A nanobody against ClpS, edit by edit

The starting design was a nanobody (VHH) modelled against helices and an adjoining loop of the ATP-dependent Clp protease adapter protein ClpS. All structures and binding effects here were computed, not measured.

Target sequence: MHNYTNLAMEKTRTKPAKSELKKPSRFQVLLLNDDYTTMEFVIQVLQQFFDKTEESAYAIMLKVHIDGEGVCGIYSFDVAQTKISQVINFSRQNEQPLMCVIRELDLT

Starting design: QLQLVESGGGLVQAGGSLRLSCTASGSAPLMGWFRQGPGKEREFVAYIFLKVGVKYYADSVKGRFTISRDNAKNTLYLQMNSLKSEDTAVYYCAAAQGNSLSRRVWGKGTRVTVSS

Structure prediction before any mutation:
């Protein structure tokens, strides 16, 4: 004769959240314009943290200057968050107010 | 303060060419051109980094417009070829203010009209 009542109730109490097996979304990392960050510092950030060539770094810095923001790269969520933390910490250590943000890539 | 004076605007037929000039009272590390068409917001056209000569263009003008500088005359040029009616705008010379990421100095503009 089976004793089945107590074990079944315990298993239902702790069901994990449903996991989804799908491709991770792509995320843009952007630098934002401001009045106080220097152009030279932005070039340094792009080369050091985003592996940009000098020419590519100048092009992205120009987009920040012209459009108010510039895309530095497209990454998985975890990598994008790491990039943001690295850039913000480095910027504040150098007394630059440079902002770095994430934007989910539009798949439409 | 840096002052910028544009010249060379005028009326030109579609497919034609025009060269704009911008005389600067001093130097800046980054200079270029913006434009504002009828009922539109001001948009980027071209920039040049004067020290290294690196140039950057809006997609809408790539291959048709060329930015250049005559250092002896302290003059910035925009050579505009294969002009289209959508190039009709007031063209503004612009310079980065010092090494600031965001701040710019503007000229008063020169009008370009492209007739069909």
């Amino acid at each position: 004769m089976h004793n089945y009542t107590n074990l079944a109730m315990e298993k239902t109490r702790t069901k994990p959240a449903k996991s989804e097996l799908k491709k991770p979304s792509r995320f843009q990392v952007l630098l934002l314009n401001d009045d106080y960050t220097t152009m030279e510092f932005v070039i340094q950030v792009l080369q050091q943290f985003f592996d940009k060539t000098e020419e590519s770094a100048y092009a992205i810095m120009l987009k920040v200057h012209i459009d108010g923001e510039g895309v530095c790269g497209i990454y998985s969520f975890d990598v994008a968050q790491t990039k943001i933390s690295q850039v913000i910490n480095f910027s504040r250590q150098n007394e630059q107010p440079l902002m770095c943000v994430i934007r989910e890539l539009d798949l439409t | 303060q840096l002052q910028l004076v544009e010249s060379g605007g005028g009326l030109v037929q579609a497919g034609g060419s025009l060269r704009l000039s911008c005389t600067a009272s001093g130097s800046a590390p980054l200079m270029g051109w913006f434009r504002q068409g009828p009922g539109k917001e001001r948009e980027f056209v071209a920039y040049i980094f004067l020290k290294v000569g690196v140039k950057y263009y809006a997609d809408s003008v790539k291959g048709r417009f060329t930015i250049s500088r005559d250092n002896a005359k302290n003059t910035l040029y925009l050579q505009m070829n294969s002009l289209k009616s959508e190039d009709t705008a007031v063209y503004y010379c612009a310079a980065a203010q010092g090494n600031s990421l965001s701040r710019r100095v503007w000229g008063k503009g020169t009008r370009v009209t492209v007739s069909s």

Residues are numbered sequentially along each chain, not by an antibody scheme. The binder's Tyr47, Phe49, Val52 and Tyr56 lay along the target helix that carries Tyr58, Leu62, His65 and Ile66. The binder loop from Asn99 to Ser102 hydrogen-bonded to the target stretch from Asp34 to Met39, and its Leu101 reached toward target Val42, Met61 and Val64. Each mutant was built on, and compared with, the best design so far, called the reference.

The first mutant, Y56F, was a better predicted binder than the start. Tyr56 had rested on target Ala59 and Leu62, and Phe56 kept both contacts while adding Tyr58. Removing the hydroxyl probably let the ring settle more comfortably on this largely nonpolar helix face. The edit was carried forward.

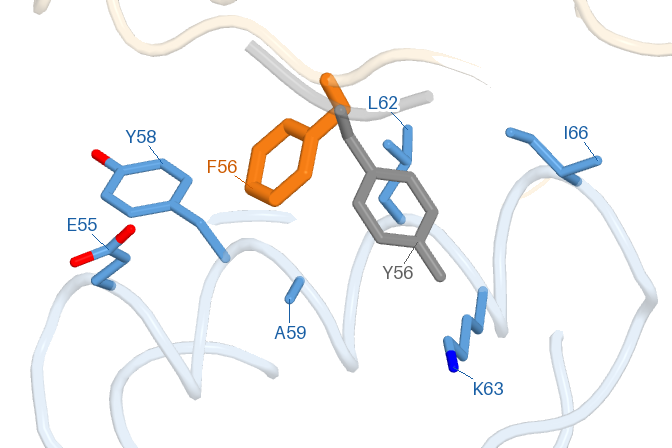
Y56F beside target Tyr58, Ala59 and Leu62, with the old side chain gray, the new one orange and target residues blue. Only one of the repeated predictions is pictured each time, with dashes for its possible hydrogen bonds; only those that persist from model to model count as bonds in the text.

Y47L gave a far poorer predicted binder and was dropped. Tyr47 had covered target Leu62, His65 and Ile66 and hydrogen-bonded to His65. The mutant could not be placed reliably on the target, so its contacts are unknown, but leucine offers neither the broad ring nor the hydroxyl.

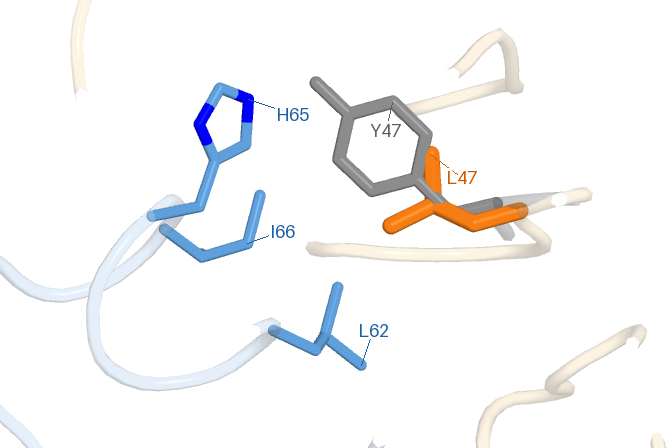
Y47L with target Leu62, His65 and Ile66.

With R104K, the design became a better predicted binder and the new reference. Arg104 had simply leaned against target His65, whereas Lys104 also donated a hydrogen bond to that residue's backbone. Both are positively charged, so the gain may reflect how the smaller amine fitted near the end of the helix.

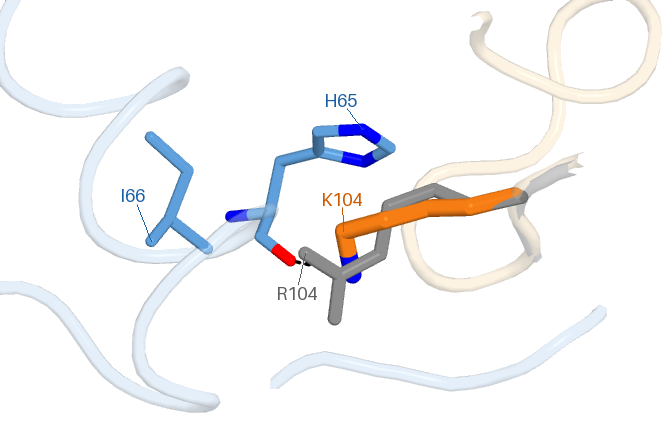
R104K near target His65 and Ile66.

The pair A96V and K104Q made a much poorer predicted binder, and neither edit was kept. Val96 still touched target Met39, as alanine had, but Gln104 lost the hydrogen bond and only grazed His65. Contacts also changed elsewhere, with the binder's Phe56 trading target Tyr58 and Ala59 for Ile66. Losing the lysine is a plausible cause, though neither edit was tested alone.

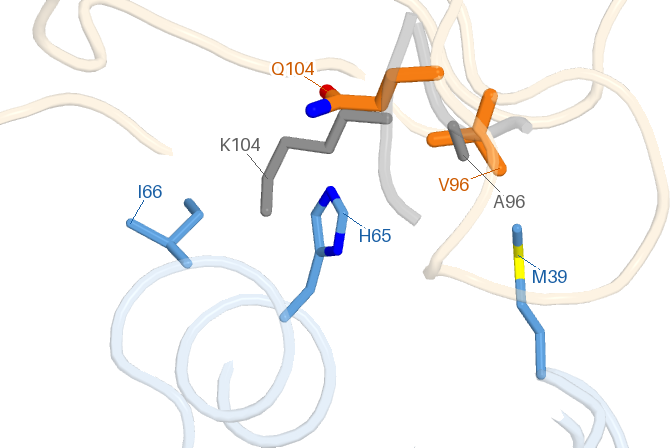
A96V and K104Q with target Met39, His65 and Ile66.

L101S was also a far poorer predicted binder. Leu101 had filled a pocket lined by target Asn33, Thr37, Val42, Met61 and Val64, while its backbone bonded to Thr37 and His65. Ser101 made only glancing contact with Asn33 and His65, and the binder's Asn99 and Ser102 each lost a main-chain hydrogen bond. This suggested that the buried leucine held the surrounding loop in place.

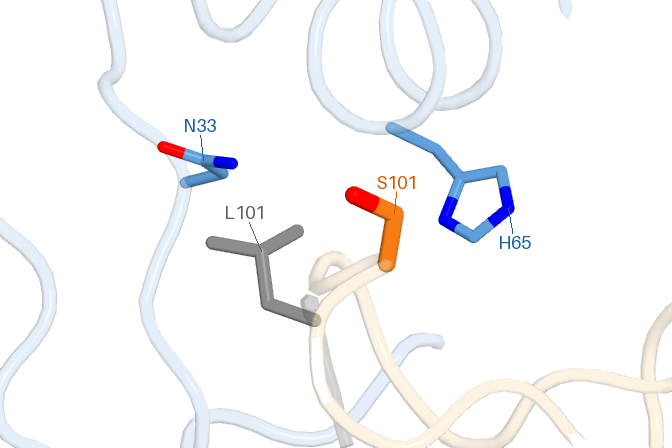
L101S near target Asn33 and His65, with the old binder laid onto the new pose.

N99D produced a poorer predicted binder, so Asn99 stayed. Both residues touched target Thr38 and made a main-chain hydrogen bond to Met39, so the contacts did not explain the difference. Repulsion between the new carboxylate and the nearby target Glu40 is one possibility.

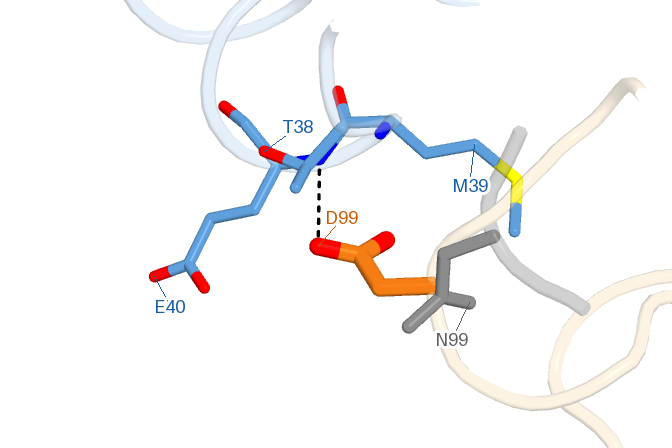
N99D beside target Thr38, Met39 and Glu40.

The L101I mutant came out as a poorer predicted binder than the reference. Ile101 preserved the backbone bonds to target Thr37 and His65, but it touched Asp34, Thr38 and Met39 in place of Met61 and Val64. The main-chain bond from binder Ser102 to target Asp34 also went. A side chain that branches nearer the backbone seemed less able to reach the far wall of the pocket.

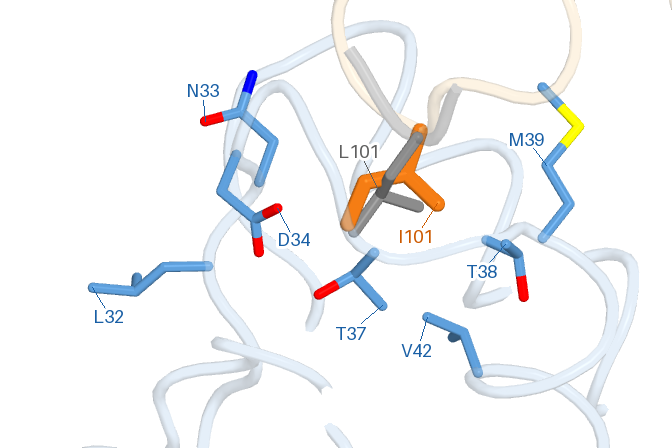
L101I among target Asn33, Asp34, Thr37, Thr38, Met39 and Val42.

Together, A96H and S102I yielded a far poorer predicted binder. In the reference, Ala96 sat against target Met39, and Ser102 hydrogen-bonded to Asp34 and Asp35. No dependable binding arrangement emerged for the mutant. Both edits put bulk where a small residue had been, and either could have crowded the interface.

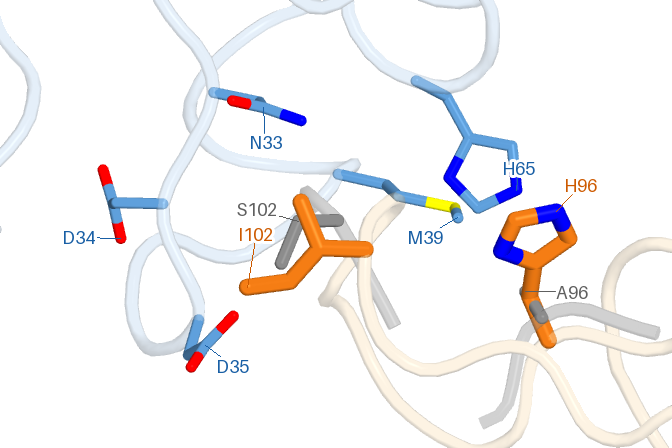
A96H and S102I laid onto the earlier design's pose, with target Asn33, Asp34, Asp35 and Met39.

Combining N99D with L101V likewise gave a much poorer predicted binder. Its position on the target was too uncertain to show whether the bond to target Met39 or the pocket contacts survived. N99D alone had already been unfavorable, and shortening the pocket residue probably added to that cost.

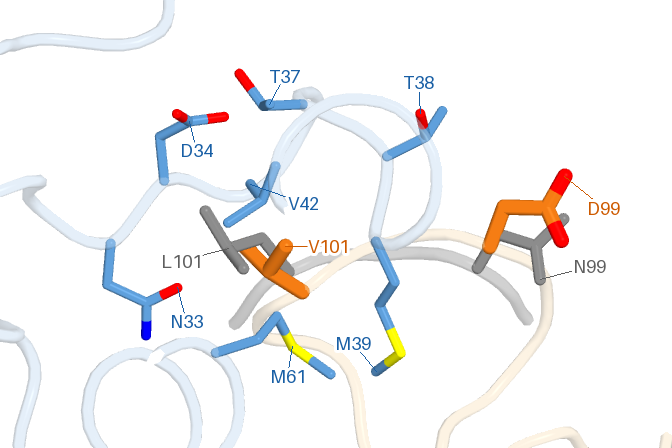
N99D and L101V with target Thr37, Thr38, Met39, Val42 and Met61.

S100M was a far poorer predicted binder and was set aside. Ser100 had hydrogen-bonded to the backbone of target Asp35. Met100 lay against Tyr36 and Thr38 instead, and the binder's Ser102 lost its packing against target Asn33 and Asp34. The added nonpolar contact apparently could not replace a short polar link between the two loops.

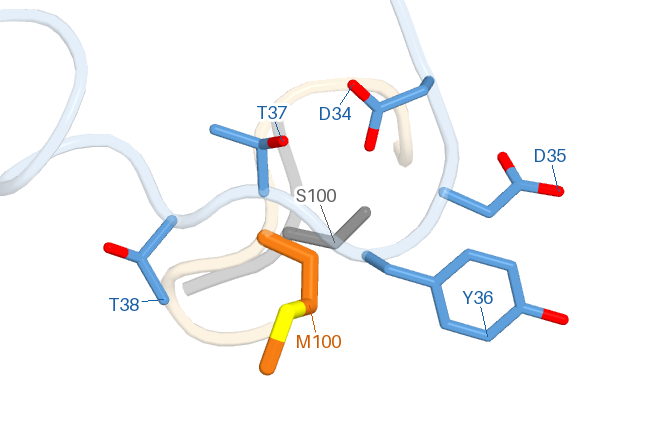
S100M beside target Asp35, Tyr36 and Thr38.

The reversal F56Y made a much poorer predicted binder. The ring left target Tyr58 and Ala59, stayed on Leu62, reached Lys63 and Ile66, and hydrogen-bonded to Asp67. The binder shifted, and its Tyr47 lost hold of target His65, so the new hydrogen bond came with the loss of an existing one. The preference for phenylalanine matched the first mutant, although the gap was larger now that Lys104 was present.

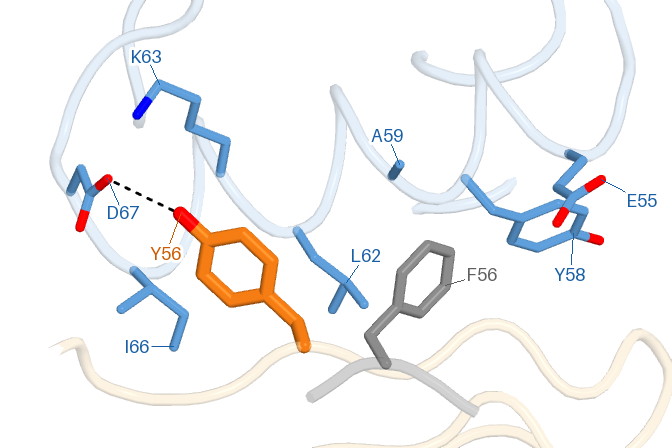
F56Y with target Tyr58, Ala59, Leu62, Lys63, Ile66 and Asp67.

K104Y resulted in a far poorer predicted binder, leaving the reference unchanged. Lys104 had touched target His65 and bonded to its backbone, while the tyrosine mutant gave no trustworthy model of the complex. A rigid, neutral ring presumably could not stand in for a flexible chain ending in an amine.

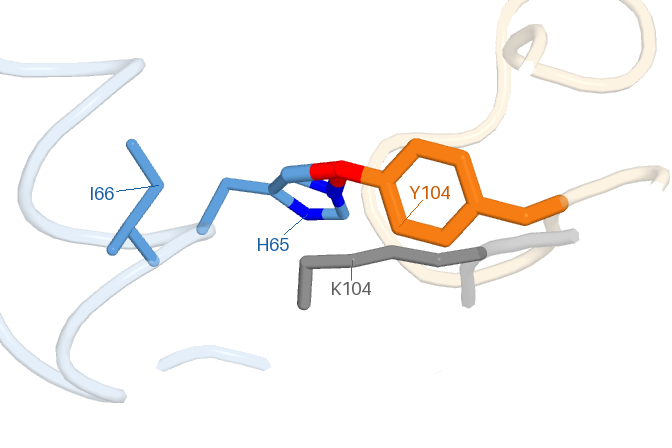
K104Y near target His65 and Ile66.

S102H, too, was a much poorer predicted binder. Ser102 had fitted closely against target Asn33 and Asp34, but His102 engaged only Asp35. The binder moved, breaking the bond from its Tyr47 to target His65 and the contact from its Phe56 to target Tyr58. There seemed to be too little room for a ring at this position.

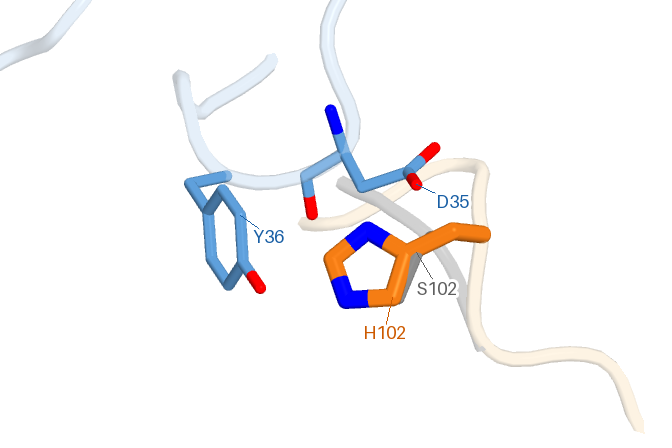
S102H near target Asp35 and Tyr36, with the old binder laid onto the new pose.

The double mutant with N99H and S102G was a far better predicted binder, and both edits entered the reference. His99 kept the main-chain bond to target Met39 and exchanged the Thr38 contact for packing and a hydrogen bond with Glu40. Gly102 gave up the serine's side-chain bonds, but its backbone still bonded to target Asp34 and now also to Asn33. Histidine may suit the acidic neighbor, and glycine may let the loops fit more closely, but the contribution of each was not separated.

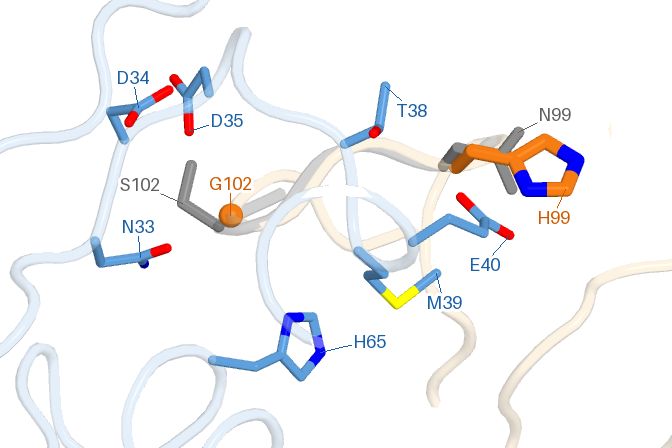
N99H and S102G with target Asn33, Asp34, Asp35, Met39 and Glu40.

On this new reference, S100D gave a far poorer predicted binder. The serine's hydrogen bond to the backbone of target Asp35 disappeared, and Asp100 only brushed the target. An aspartate side chain cannot normally donate that bond, and its charge was probably unwelcome beside target Asp34 and Asp35. As with methionine, the result pointed to a need for the small hydroxyl.

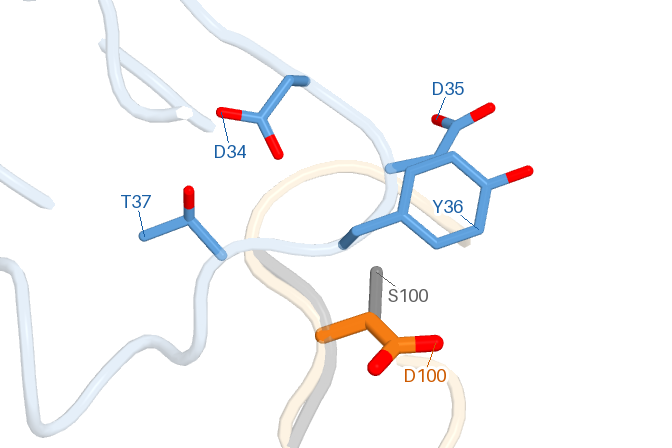
S100D beside target Asp34, Asp35, Tyr36 and Thr37.

A28S made a better predicted binder and was kept. Neither Ala28 nor Ser28 had a persistent contact with the target, so the contacts offered no explanation. An indirect effect on the binder loop carrying Pro29 and Leu30 is conceivable.

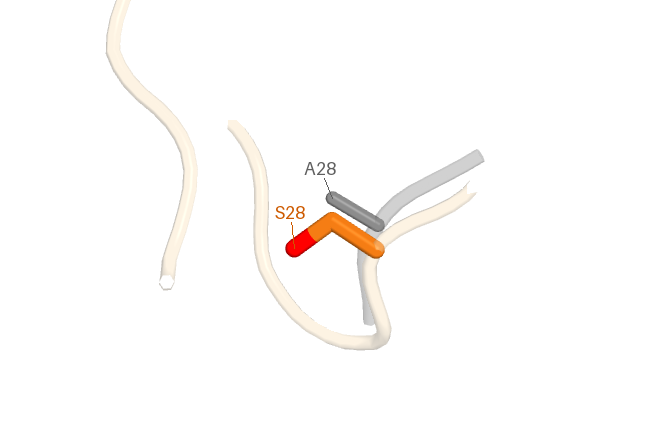
A28S, with no target residue close enough to be drawn.

L101V on its own was a poorer predicted binder, and leucine was retained. Val101 kept both backbone bonds and still touched target Thr37, Val42, Met61 and Val64, but it exchanged Asn33 for Met39. Like isoleucine, it cost less than serine had, which suggested that nonpolar character mattered most here and that leucine's shape filled the pocket best.

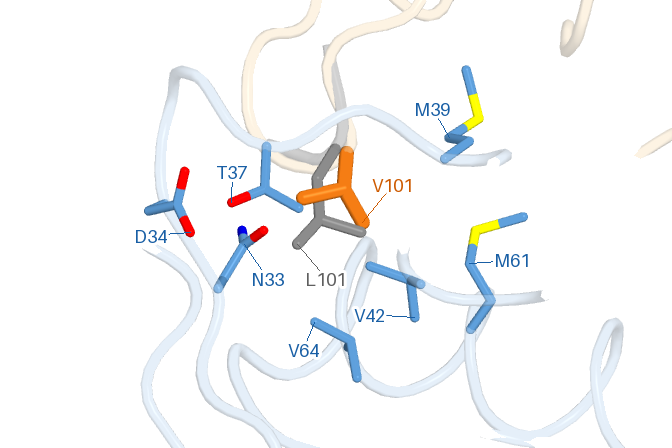
L101V among target Asn33, Thr37, Met39, Val42, Met61 and Val64.

The best design overall carried A28S, Y56F, N99H, S102G and R104K. It was a far better predicted binder than the start, and its interface was modelled with confidence.

Final design: QLQLVESGGGLVQAGGSLRLSCTASGSSPLMGWFRQGPGKEREFVAYIFLKVGVKFYADSVKGRFTISRDNAKNTLYLQMNSLKSEDTAVYYCAAAQGHSLGRKVWGKGTRVTVSS

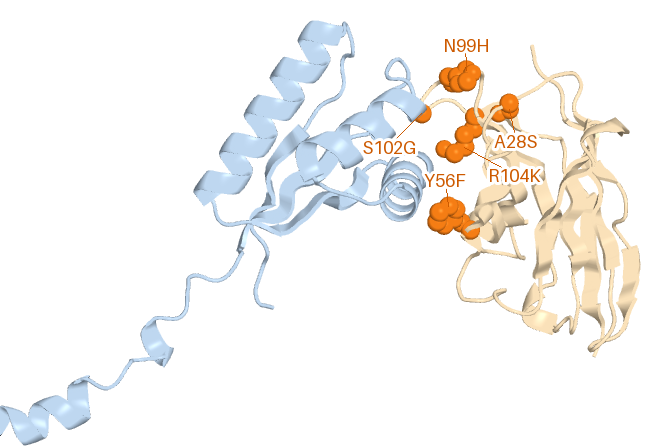
The whole final complex, with the target pale blue, the binder pale orange and the side chains that differ from the start as orange spheres.

Against ClpS, the predictions favored a binder that fills the pocket at target Val42, Met61 and Val64 with Leu101 and pairs its backbone with the adjoining target loop. Around that leucine they favored small residues, with Ser100 bonding to the backbone of target Asp35 and Gly102 lying against Asn33 and Asp34. The glycine was tested only together with His99, which reached target Glu40. Along the target helix, they favored the binder's Tyr47 for its ring and its bond to His65, Phe56 for nonpolar contact with Tyr58, Ala59 and Leu62, and Lys104 for its bond to the His65 backbone. Serine was preferred at binder position 28 for no evident reason.

The changes they disfavored in the binder were acidic residues at 99 or 100, bulky ones at 100 or 102, polar or beta-branched ones at 101, leucine at 47, and tyrosine at 56 or 104. New contacts did not improve predicted binding when they came with a shift that pulled the binder's Tyr47 out of its bond to target His65.